Biochemist: The target is ribosome-binding factor A from Candidatus Izimaplasma: MSRIDHLQTSILRALTNIYRRDVKDDAIGFMTITEVRLTNDYSYLTIYYTILGADNKRAAAGKALERSSRFVRSRLAQTVKMRKVPNLLFKYDESLDHGNLITEGLKKVLTEDE

The starting binder is a nanobody, numbered sequentially rather than by an antibody scheme: QVQLVESGGGLVQAGGSLRLSCAASERTITILDMGWFRQAPGKEREFVAAINMDGGRTDYADSVKGRFTISRDNNKNTISLQMNSLKPEDTAVYYCAAAESYYDGDRYIAEIHWGQGTQVTVSS

Predicted complex (target, then binder):
């Protein structure tokens, strides 16, 4: 596992805990971080997330993630040791919608790719 | 990894009630938020209800508010969906979903898992 891969694993764990324990914005809802991608120069961290909730709450959740971003970035810097603290970018992960793509014919593909 | 096992589906007349249950089989996994989705024939899977890790916050689709109640057993990683005043349009396969995290010895993993579904049929 590369150094970036180790760091991304630590960041994903830390962010999951920060959003569960420290962020008190109900508009985020039932958000799950599914992946993070850190640039090689540590400038940007893309946070992929999904929401267990109705589709119409997705835009509000995205805005709540943006407005809490500075707080979360500060808490991440306190939790994970990094040479440089990245700027946070948020991208909705359409993978929760796999249920709509997981029909009888498609579900074998997803399970066999494990 | 985790296996989600739904139970409680069946055939019921309109106006009746059913209680669905979903249990996570793996005790080494941290179960975060859980919820229910449903999919009727020819339609996309839609959100029904969700409950947070502590059980203190819930959310419902507008179409089920006041009729369905999600609950969580703090000790068993089990959620339930009490479905009252059922209507024919509630007919669907109901899927349990869980946001899960675990440490596999080398890395932290977070993902969404789905159950296999349980059929609910509401006759008029």
């Amino acid at each position: 596992m590369s150094r970036i891969d180790h760091l991304q694993t630590s960041i994903l764990r830390a962010l999951t805990n920060i959003y569960r324990r420290d962020v008190k914005d109900d508009a985020i809802g039932f958000m799950t971080i599914t992946e993070v991608r850190l640039t090689n120069d540590y400038s940007y961290l893309t946070i992929y997330y999904t929401i267990l909730g109705a589709d119409n709450k997705r835009a509000a959740a995205g805005k709540a993630l943006e407005r809490s971003s500075r707080f979360v970035r500060s808490r991440l810097a306190q939790t994970v040791k990094m040479r440089k603290v990245p700027n946070l970018l948020f991208k909705y992960d359409e993978s929760l919608d796999h249920g709509n793509l997981i029909t009888e014919g498609l579900k074998k593909v997803l399970t066999e790719d494990e | 990894q985790v296996q989600l096992v739904e139970s409680g589906g069946g055939l019921v007349q309109a106006g009746g009630s059913l209680r669905l249950s979903c249990a996570a089989s793996e005790r080494t996994i941290t179960i975060l938020d859980m919820g229910w989705f449903r999919q009727a024939p020819g339609k996309e899977r839609e959100f029904v209800a969700a409950i947070n890790m502590d059980g203190g916050r819930t959310d419902y689709a507008d179409s089920v508010k006041g009729r369905f109640t999600i609950s969580r057993d703090n000790n068993k990683n089990t959620i339930s969906l009490q479905m009252n005043s059922l209507k024919p349009e509630d007919t669907a396969v109901y899927y349990c979903a869980a946001a899960e995290s675990y440490y596999d010895g080398d890395r932290y993993i977070a993902e969404i898992h789905w159950g296999q579904g349980t059929q609910v049929t509401v006759s008029s």

Where is the site?

Structural biologist: On the target, it spans a helical face from Thr9 to Arg20, strand residues such as Thr32 and Thr50, and loops bearing Phe30 and Leu52. The starting nanobody has no reliable placement. Every structure and change in binding here is computed, not measured.

Biochemist: In round one, does D54E in the binder's CDR2 weaken binding?

Structural biologist: Yes, it is predicted to. Glutamate keeps the charge and adds a methylene, but neither version docks convincingly, so contacts cannot explain the drop.

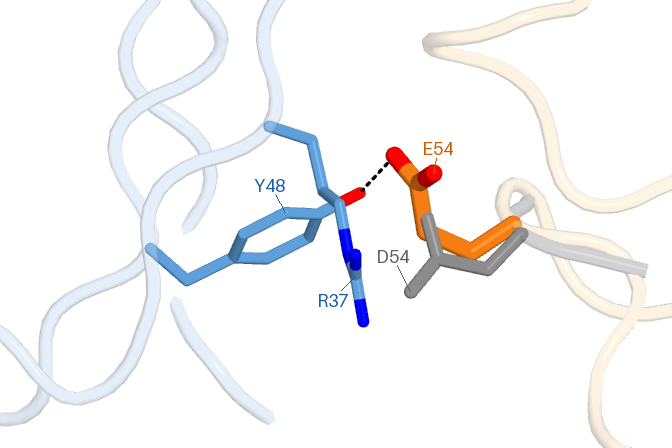
D54E near target Arg37 and Tyr48, with the old binder overlaid on the new pose, the old side chain gray, the new one orange and target residues blue. In every panel, a dashed line is a polar contact in that particular model; the text follows the consensus of the predictions, so the two can differ.

Biochemist: What happens to binding with A110L in CDR3?

Structural biologist: It likely goes down. Leucine adds hydrophobic bulk, but there is still no dependable pose to interpret. The starting sequence remains the running best.

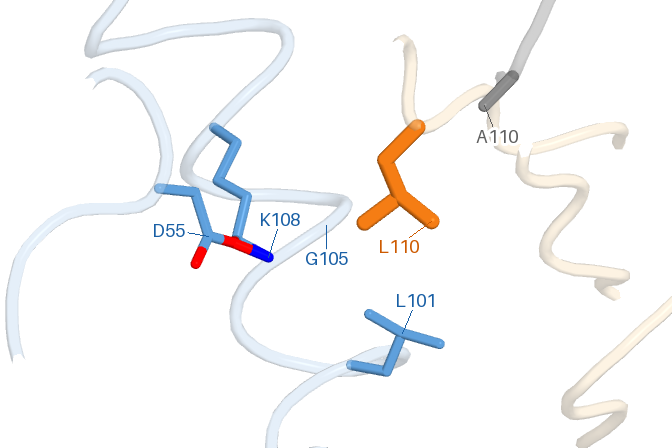
A110L, with target Asp55, Leu101 and Lys108.

Biochemist: Could D33N in CDR1 weaken the interaction?

Structural biologist: Unlikely; it should strengthen it greatly. A credible pose appears, with binder Asn33 against target Phe30. A neutral amide may be easier to bury beside that ring than a carboxylate, at least in this sequence. D33N enters the running best.

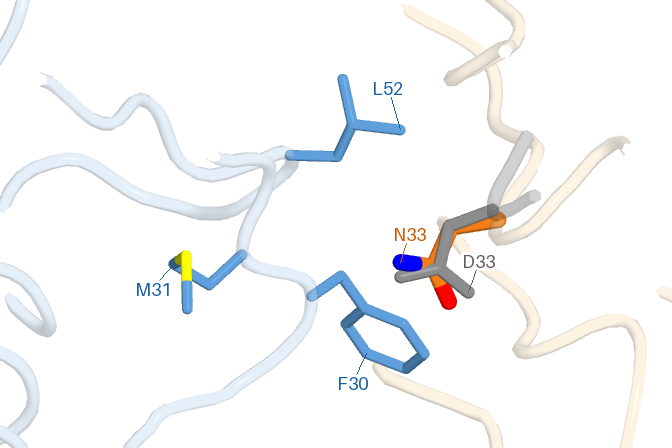
D33N, with target Phe30, Met31 and Leu52.

Biochemist: Should Y108F in CDR3 be avoided?

Structural biologist: Here, yes; predicted binding drops sharply. Binder Tyr108 rests against target Leu12 and Arg13, and removing its hydroxyl leaves the nanobody's placement uncertain. Those packing contacts don't explain so large a loss.

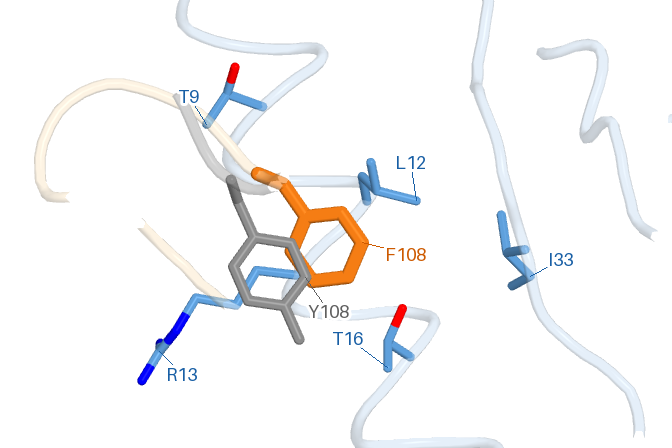
Y108F, with target Thr9, Leu12, Arg13 and Thr16.

Biochemist: Does binding get worse or better with I112L in CDR3?

Structural biologist: Much worse, most likely. Binder Ile112 nestles against target Thr32, Thr50 and Leu52, whereas the leucine variant finds no convincing pose. Both are hydrophobic, so the fit probably depends on where the side chain branches.

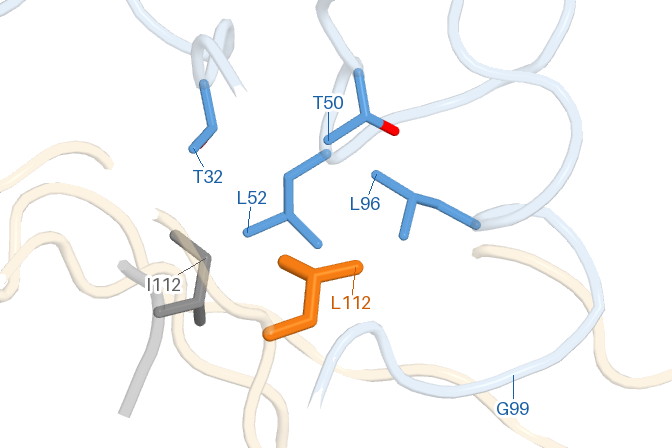
I112L, with target Thr32, Thr50 and Leu52.

Biochemist: Do A97L and Y108L, together in CDR3, weaken binding?

Structural biologist: Yes, severely, in the prediction. Binder Ala97 grazes target Leu52 and binder Tyr108 lies along the helix; with both replaced, docking becomes unreliable. Crowding at one position or losing the ring at the other could be responsible.

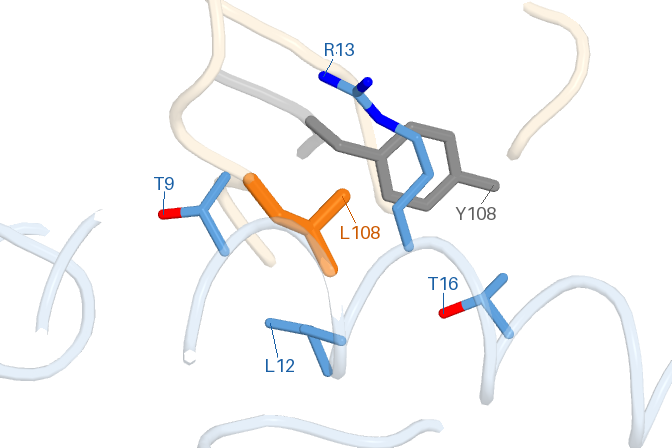
Y108L, with target Thr9, Leu12, Arg13 and Thr16.

Biochemist: What happens with D54E now that the binder carries Asn33?

Structural biologist: Binding likely falls a long way. Binder Asp54 forms a salt bridge with target Arg20, which Glu54 only brushes. The pose moves: binder Tyr108 gains target Thr9, but binder Leu32 leaves target Arg20, and binder Tyr103 loses its hydrogen bond and packing with target Arg13.

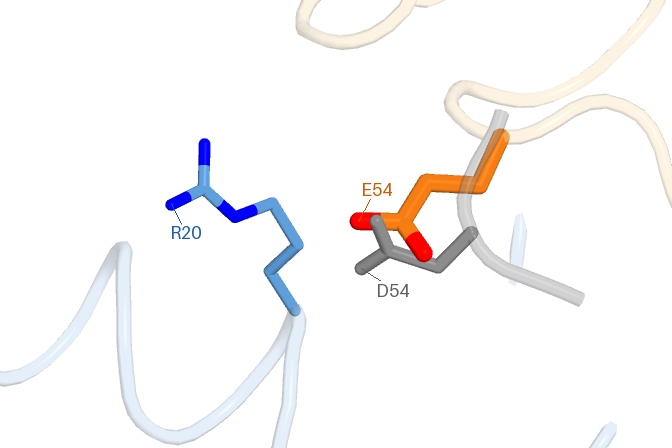
D54E, with target Arg20.

Biochemist: Could D54E combined with E100V in CDR3 weaken the interaction?

Structural biologist: Unlikely; the pair should strengthen it, and both join the running best. Binder Glu54 now keeps the salt bridge to target Arg20. Only E100V separates this variant from the previous one, so it accounts for the rescue, although neither Glu100 nor Val100 of the binder steadily touches the target. It may act indirectly, through loop shape or reduced negative charge.

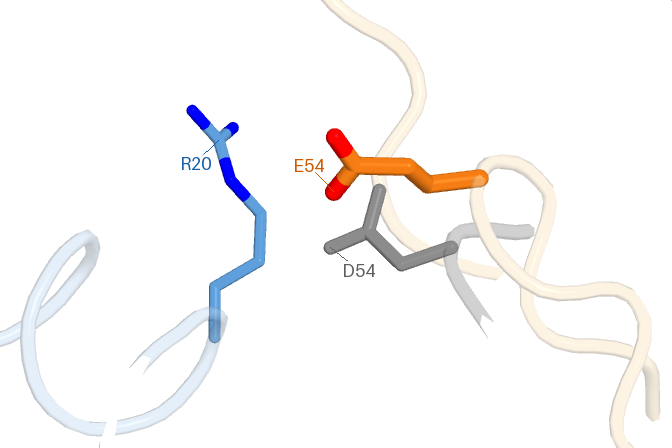
D54E, with target Arg20.

Biochemist: Should N33D together with Y108F be avoided?

Structural biologist: Not necessarily; the pair is predicted to be neutral. Binder Asp33 still meets target Phe30. Binder Phe108 keeps the packing against target Leu12, Arg13 and Thr16 but loses a backbone hydrogen bond to Thr9. Perhaps in compensation, binder Met53 reaches target Arg20, and binder Arg57 hydrogen-bonds to the backbone of target Asp26. The running best is unchanged.

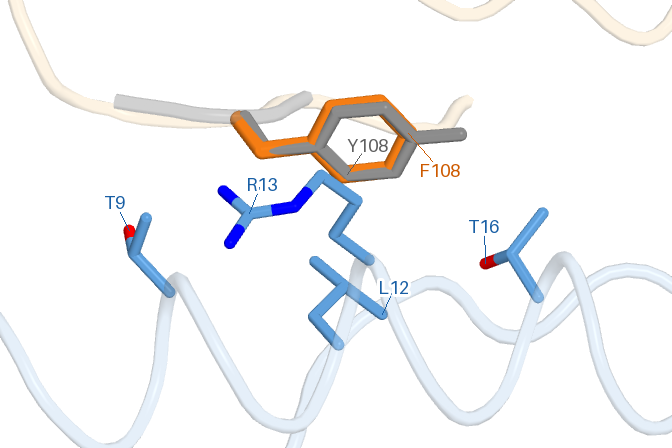
Y108F, with target Thr9, Leu12, Arg13 and Thr16.

Biochemist: Can you tell me whether binding gets worse or better with L32Y in CDR1?

Structural biologist: Worse, most likely. Binder Leu32 leans on target Arg20; tyrosine keeps that contact and adds target Thr16. The contacts don't explain the decline, but they show that touching more of the target need not help.

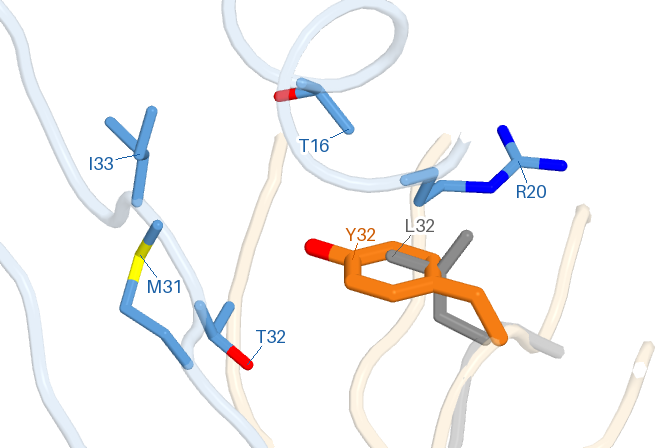
L32Y, with target Thr16, Arg20 and Met31.

Biochemist: Do T58W in CDR2 and A110W in CDR3 weaken binding?

Structural biologist: Yes, the expected loss is large. Binder Thr58 skims target Phe30, while binder Ala110 lightly touches target Leu12 and the strand from Thr32 to Thr34. With two tryptophans, no trustworthy pose remains, suggesting that at least one lacks room.

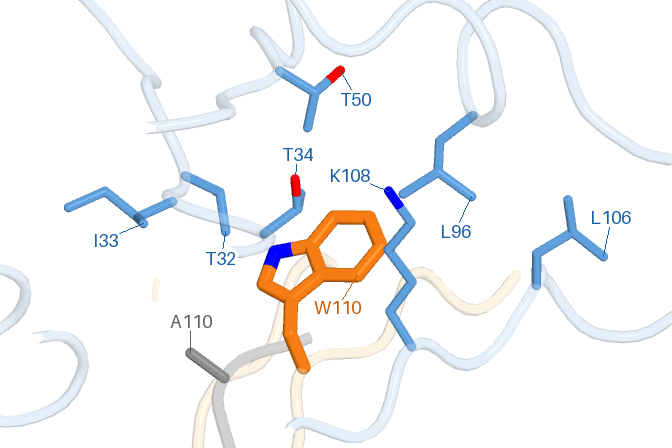
A110W, with target Thr32, Ile33 and Thr34.

Biochemist: What happens with A50Y in CDR2 plus R107L in CDR3?

Structural biologist: Binding likely goes down steeply. Binder Tyr50 keeps alanine's contact with target Phe30 and adds Gly29, while binder Leu107 meets target Met1 as arginine does. But the nanobody moves. Despite gains elsewhere, its Asn52 and Arg57 leave target Phe30, and its Phe47 leaves target Leu52. The tyrosine may act as a wedge, though neither substitution is isolated.

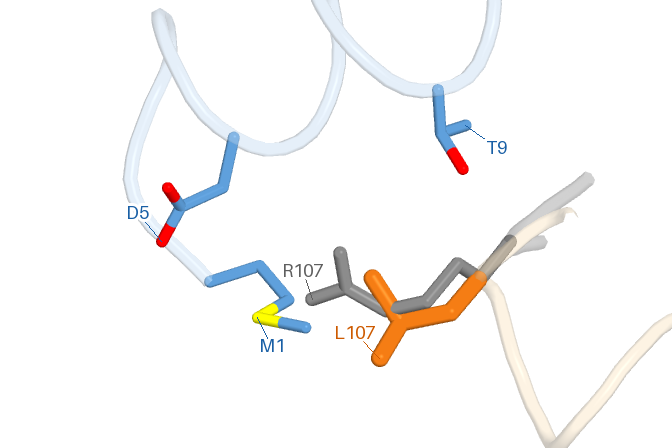
R107L, with target Met1, Asp5 and Thr9.

Biochemist: Could N33D alone weaken the interaction?

Structural biologist: Unlikely; it should stay similar. Binder Asp33 keeps target Phe30 and adds a salt bridge to target Arg20, while binder Arg57 gains target Asp26. Asparagine's earlier advantage thus depends on context; perhaps aspartate is tolerable once binder Glu100 is gone. The running best keeps Asn33.

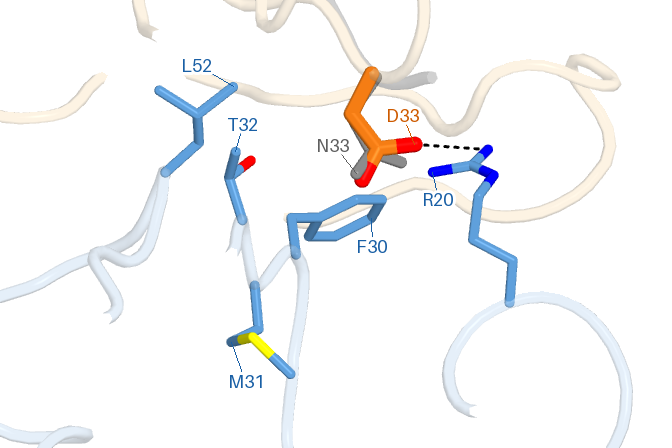
N33D, with target Arg20, Phe30 and Thr32.

Biochemist: Should A99H with A110L, both in CDR3, be avoided?

Structural biologist: Yes, modelled binding drops heavily. Binder Ala99 sits against target Thr32; histidine hydrogen-bonds to it and extends to target Thr50, Ile51 and Leu52. Binder Leu110 presses more closely on target Thr32 and Thr34. Yet the pose changes, separating binder Leu32 from target Arg20 and binder Phe47 from target Leu52, and breaking binder Tyr103's hydrogen bond to target Arg13. Local gains seem to cost the wider fit.

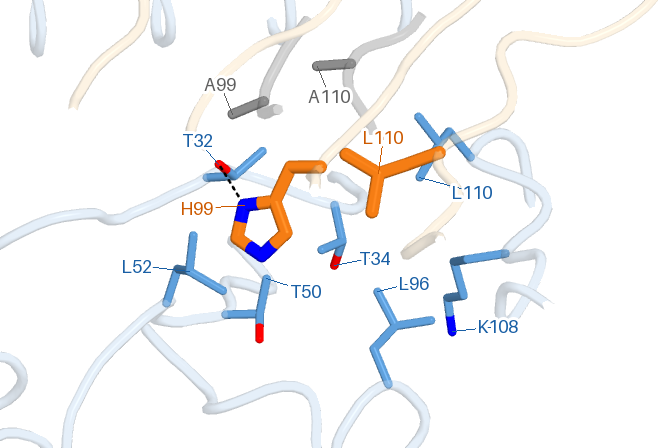
A99H and A110L, with target Thr32, Thr34, Thr50 and Leu52.

Biochemist: Is binding worse or better with Y108F alone on this running best?

Structural biologist: Most likely neither. Binder Phe108 preserves the packing against target Leu12, Arg13 and Thr16 and the backbone hydrogen bond to Thr9. Unlike in round four, the hydroxyl looks dispensable, though the running best retains tyrosine.

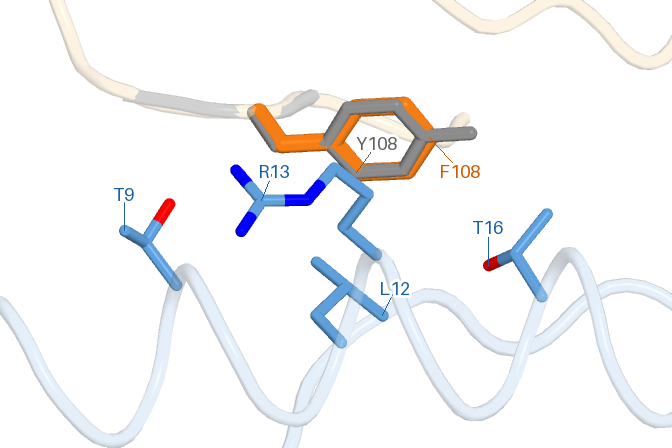
Y108F, with target Thr9, Leu12, Arg13 and Thr16.

Biochemist: Do D59W in CDR2 and Y108E weaken binding?

Structural biologist: Yes, a major loss is predicted, with no clear pose left. Binder Asp59 touches target Phe30 and forms a salt bridge with target Lys57, a bond tryptophan cannot make. Binder Glu108 offers a charge where a ring covered the helix. Either change could do the damage.

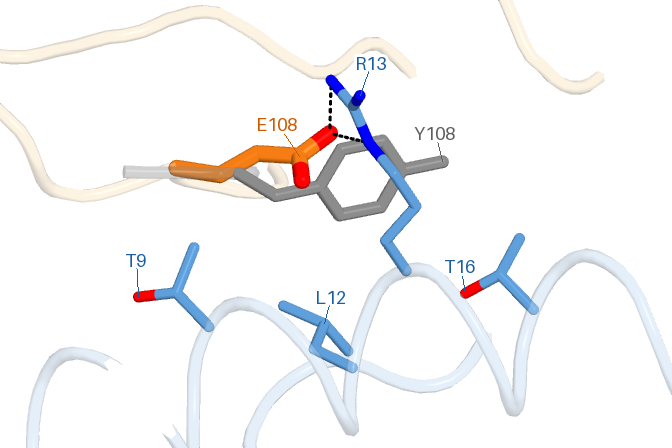
Y108E, with target Thr9, Leu12, Arg13 and Thr16.

Biochemist: What happens with Y108L by itself?

Structural biologist: Binding likely goes down. Leucine still reaches target Leu12 and Arg13 but loses Thr16 and the backbone hydrogen bond to Thr9. Binder Leu32 also parts from target Arg20. A broad aromatic ring probably spans this helical face better.

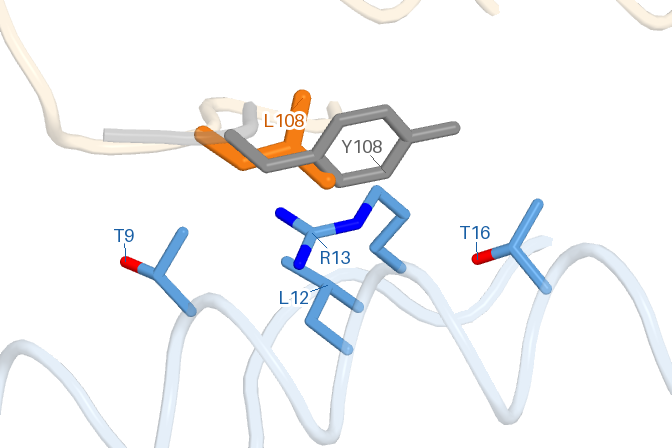
Y108L, with target Thr9, Leu12, Arg13 and Thr16.

Biochemist: Could A50L with R57Q, both in CDR2, weaken the interaction?

Structural biologist: Yes, the pair likely weakens it. Binder Leu50 keeps target Phe30 and adds Leu52, but binder Gln57 hardly reaches the Phe30 ring that arginine lies against. As the nanobody repositions, its Leu32 gains target Thr16, while its Phe47 loses target Leu52 and its Asn52 loses target Phe30. Those losses echo the A50Y pair, hinting that binder position 50 should stay small.

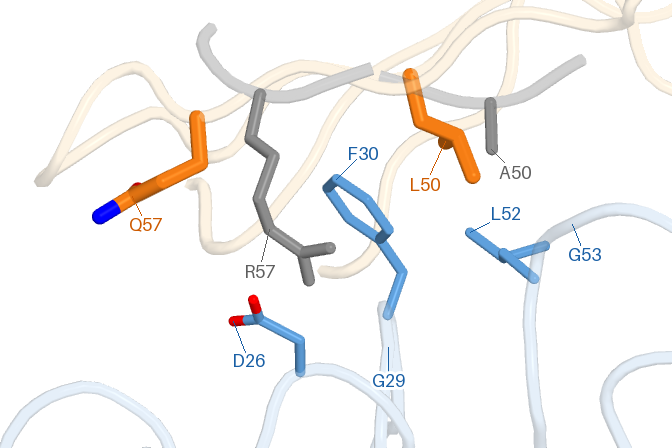
A50L and R57Q, with target Asp26, Phe30 and Leu52.

Biochemist: Which design is best overall?

Structural biologist: The one from round eight, carrying D33N, D54E and E100V. Its interface is confidently modelled, and it is predicted to bind far better than the start: QVQLVESGGGLVQAGGSLRLSCAASERTITILNMGWFRQAPGKEREFVAAINMEGGRTDYADSVKGRFTISRDNNKNTISLQMNSLKPEDTAVYYCAAAVSYYDGDRYIAEIHWGQGTQVTVSS

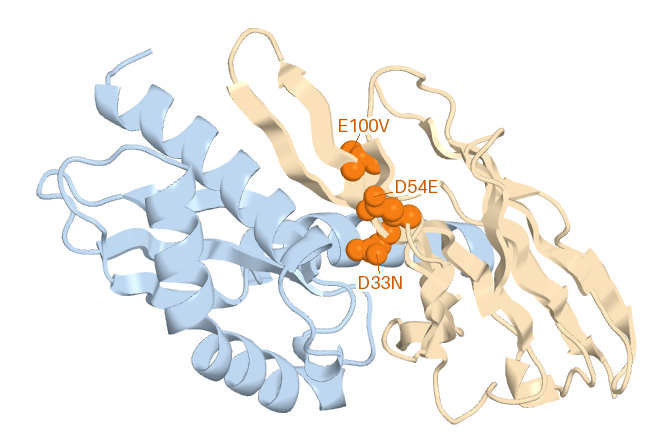
The whole final complex, with the target pale blue, the binder pale orange and the D33N, D54E and E100V side chains as orange spheres.

Biochemist: What does this target want from a binder?

Structural biologist: The predictions favor surrounding target Phe30 with binder Asn33, Ala50, Asn52, Arg57 and Asp59, and covering target Leu52 with the binder's hydrophobic Phe37, Phe47 and Ile112. Along the helix, they favor an aromatic ring at binder position 108, with binder Tyr103 against target Arg13 and binder Leu32 against target Arg20. The binder's acidic Glu54 and Asp59 pair with target Arg20 and Lys57, respectively.

Context matters within the binder: Glu54 is favored only alongside Val100, and Asp33 and Phe108 look harmless only with that pair present. The predictions argue against leucine at binder position 108 or 112, tyrosine at 32, and enlarging Ala110. Larger residues at 50, 97 and 99 also look risky, though that evidence comes only from paired substitutions. Preserving the fit across helix, strands and loops fares better than adding bulk for an extra contact.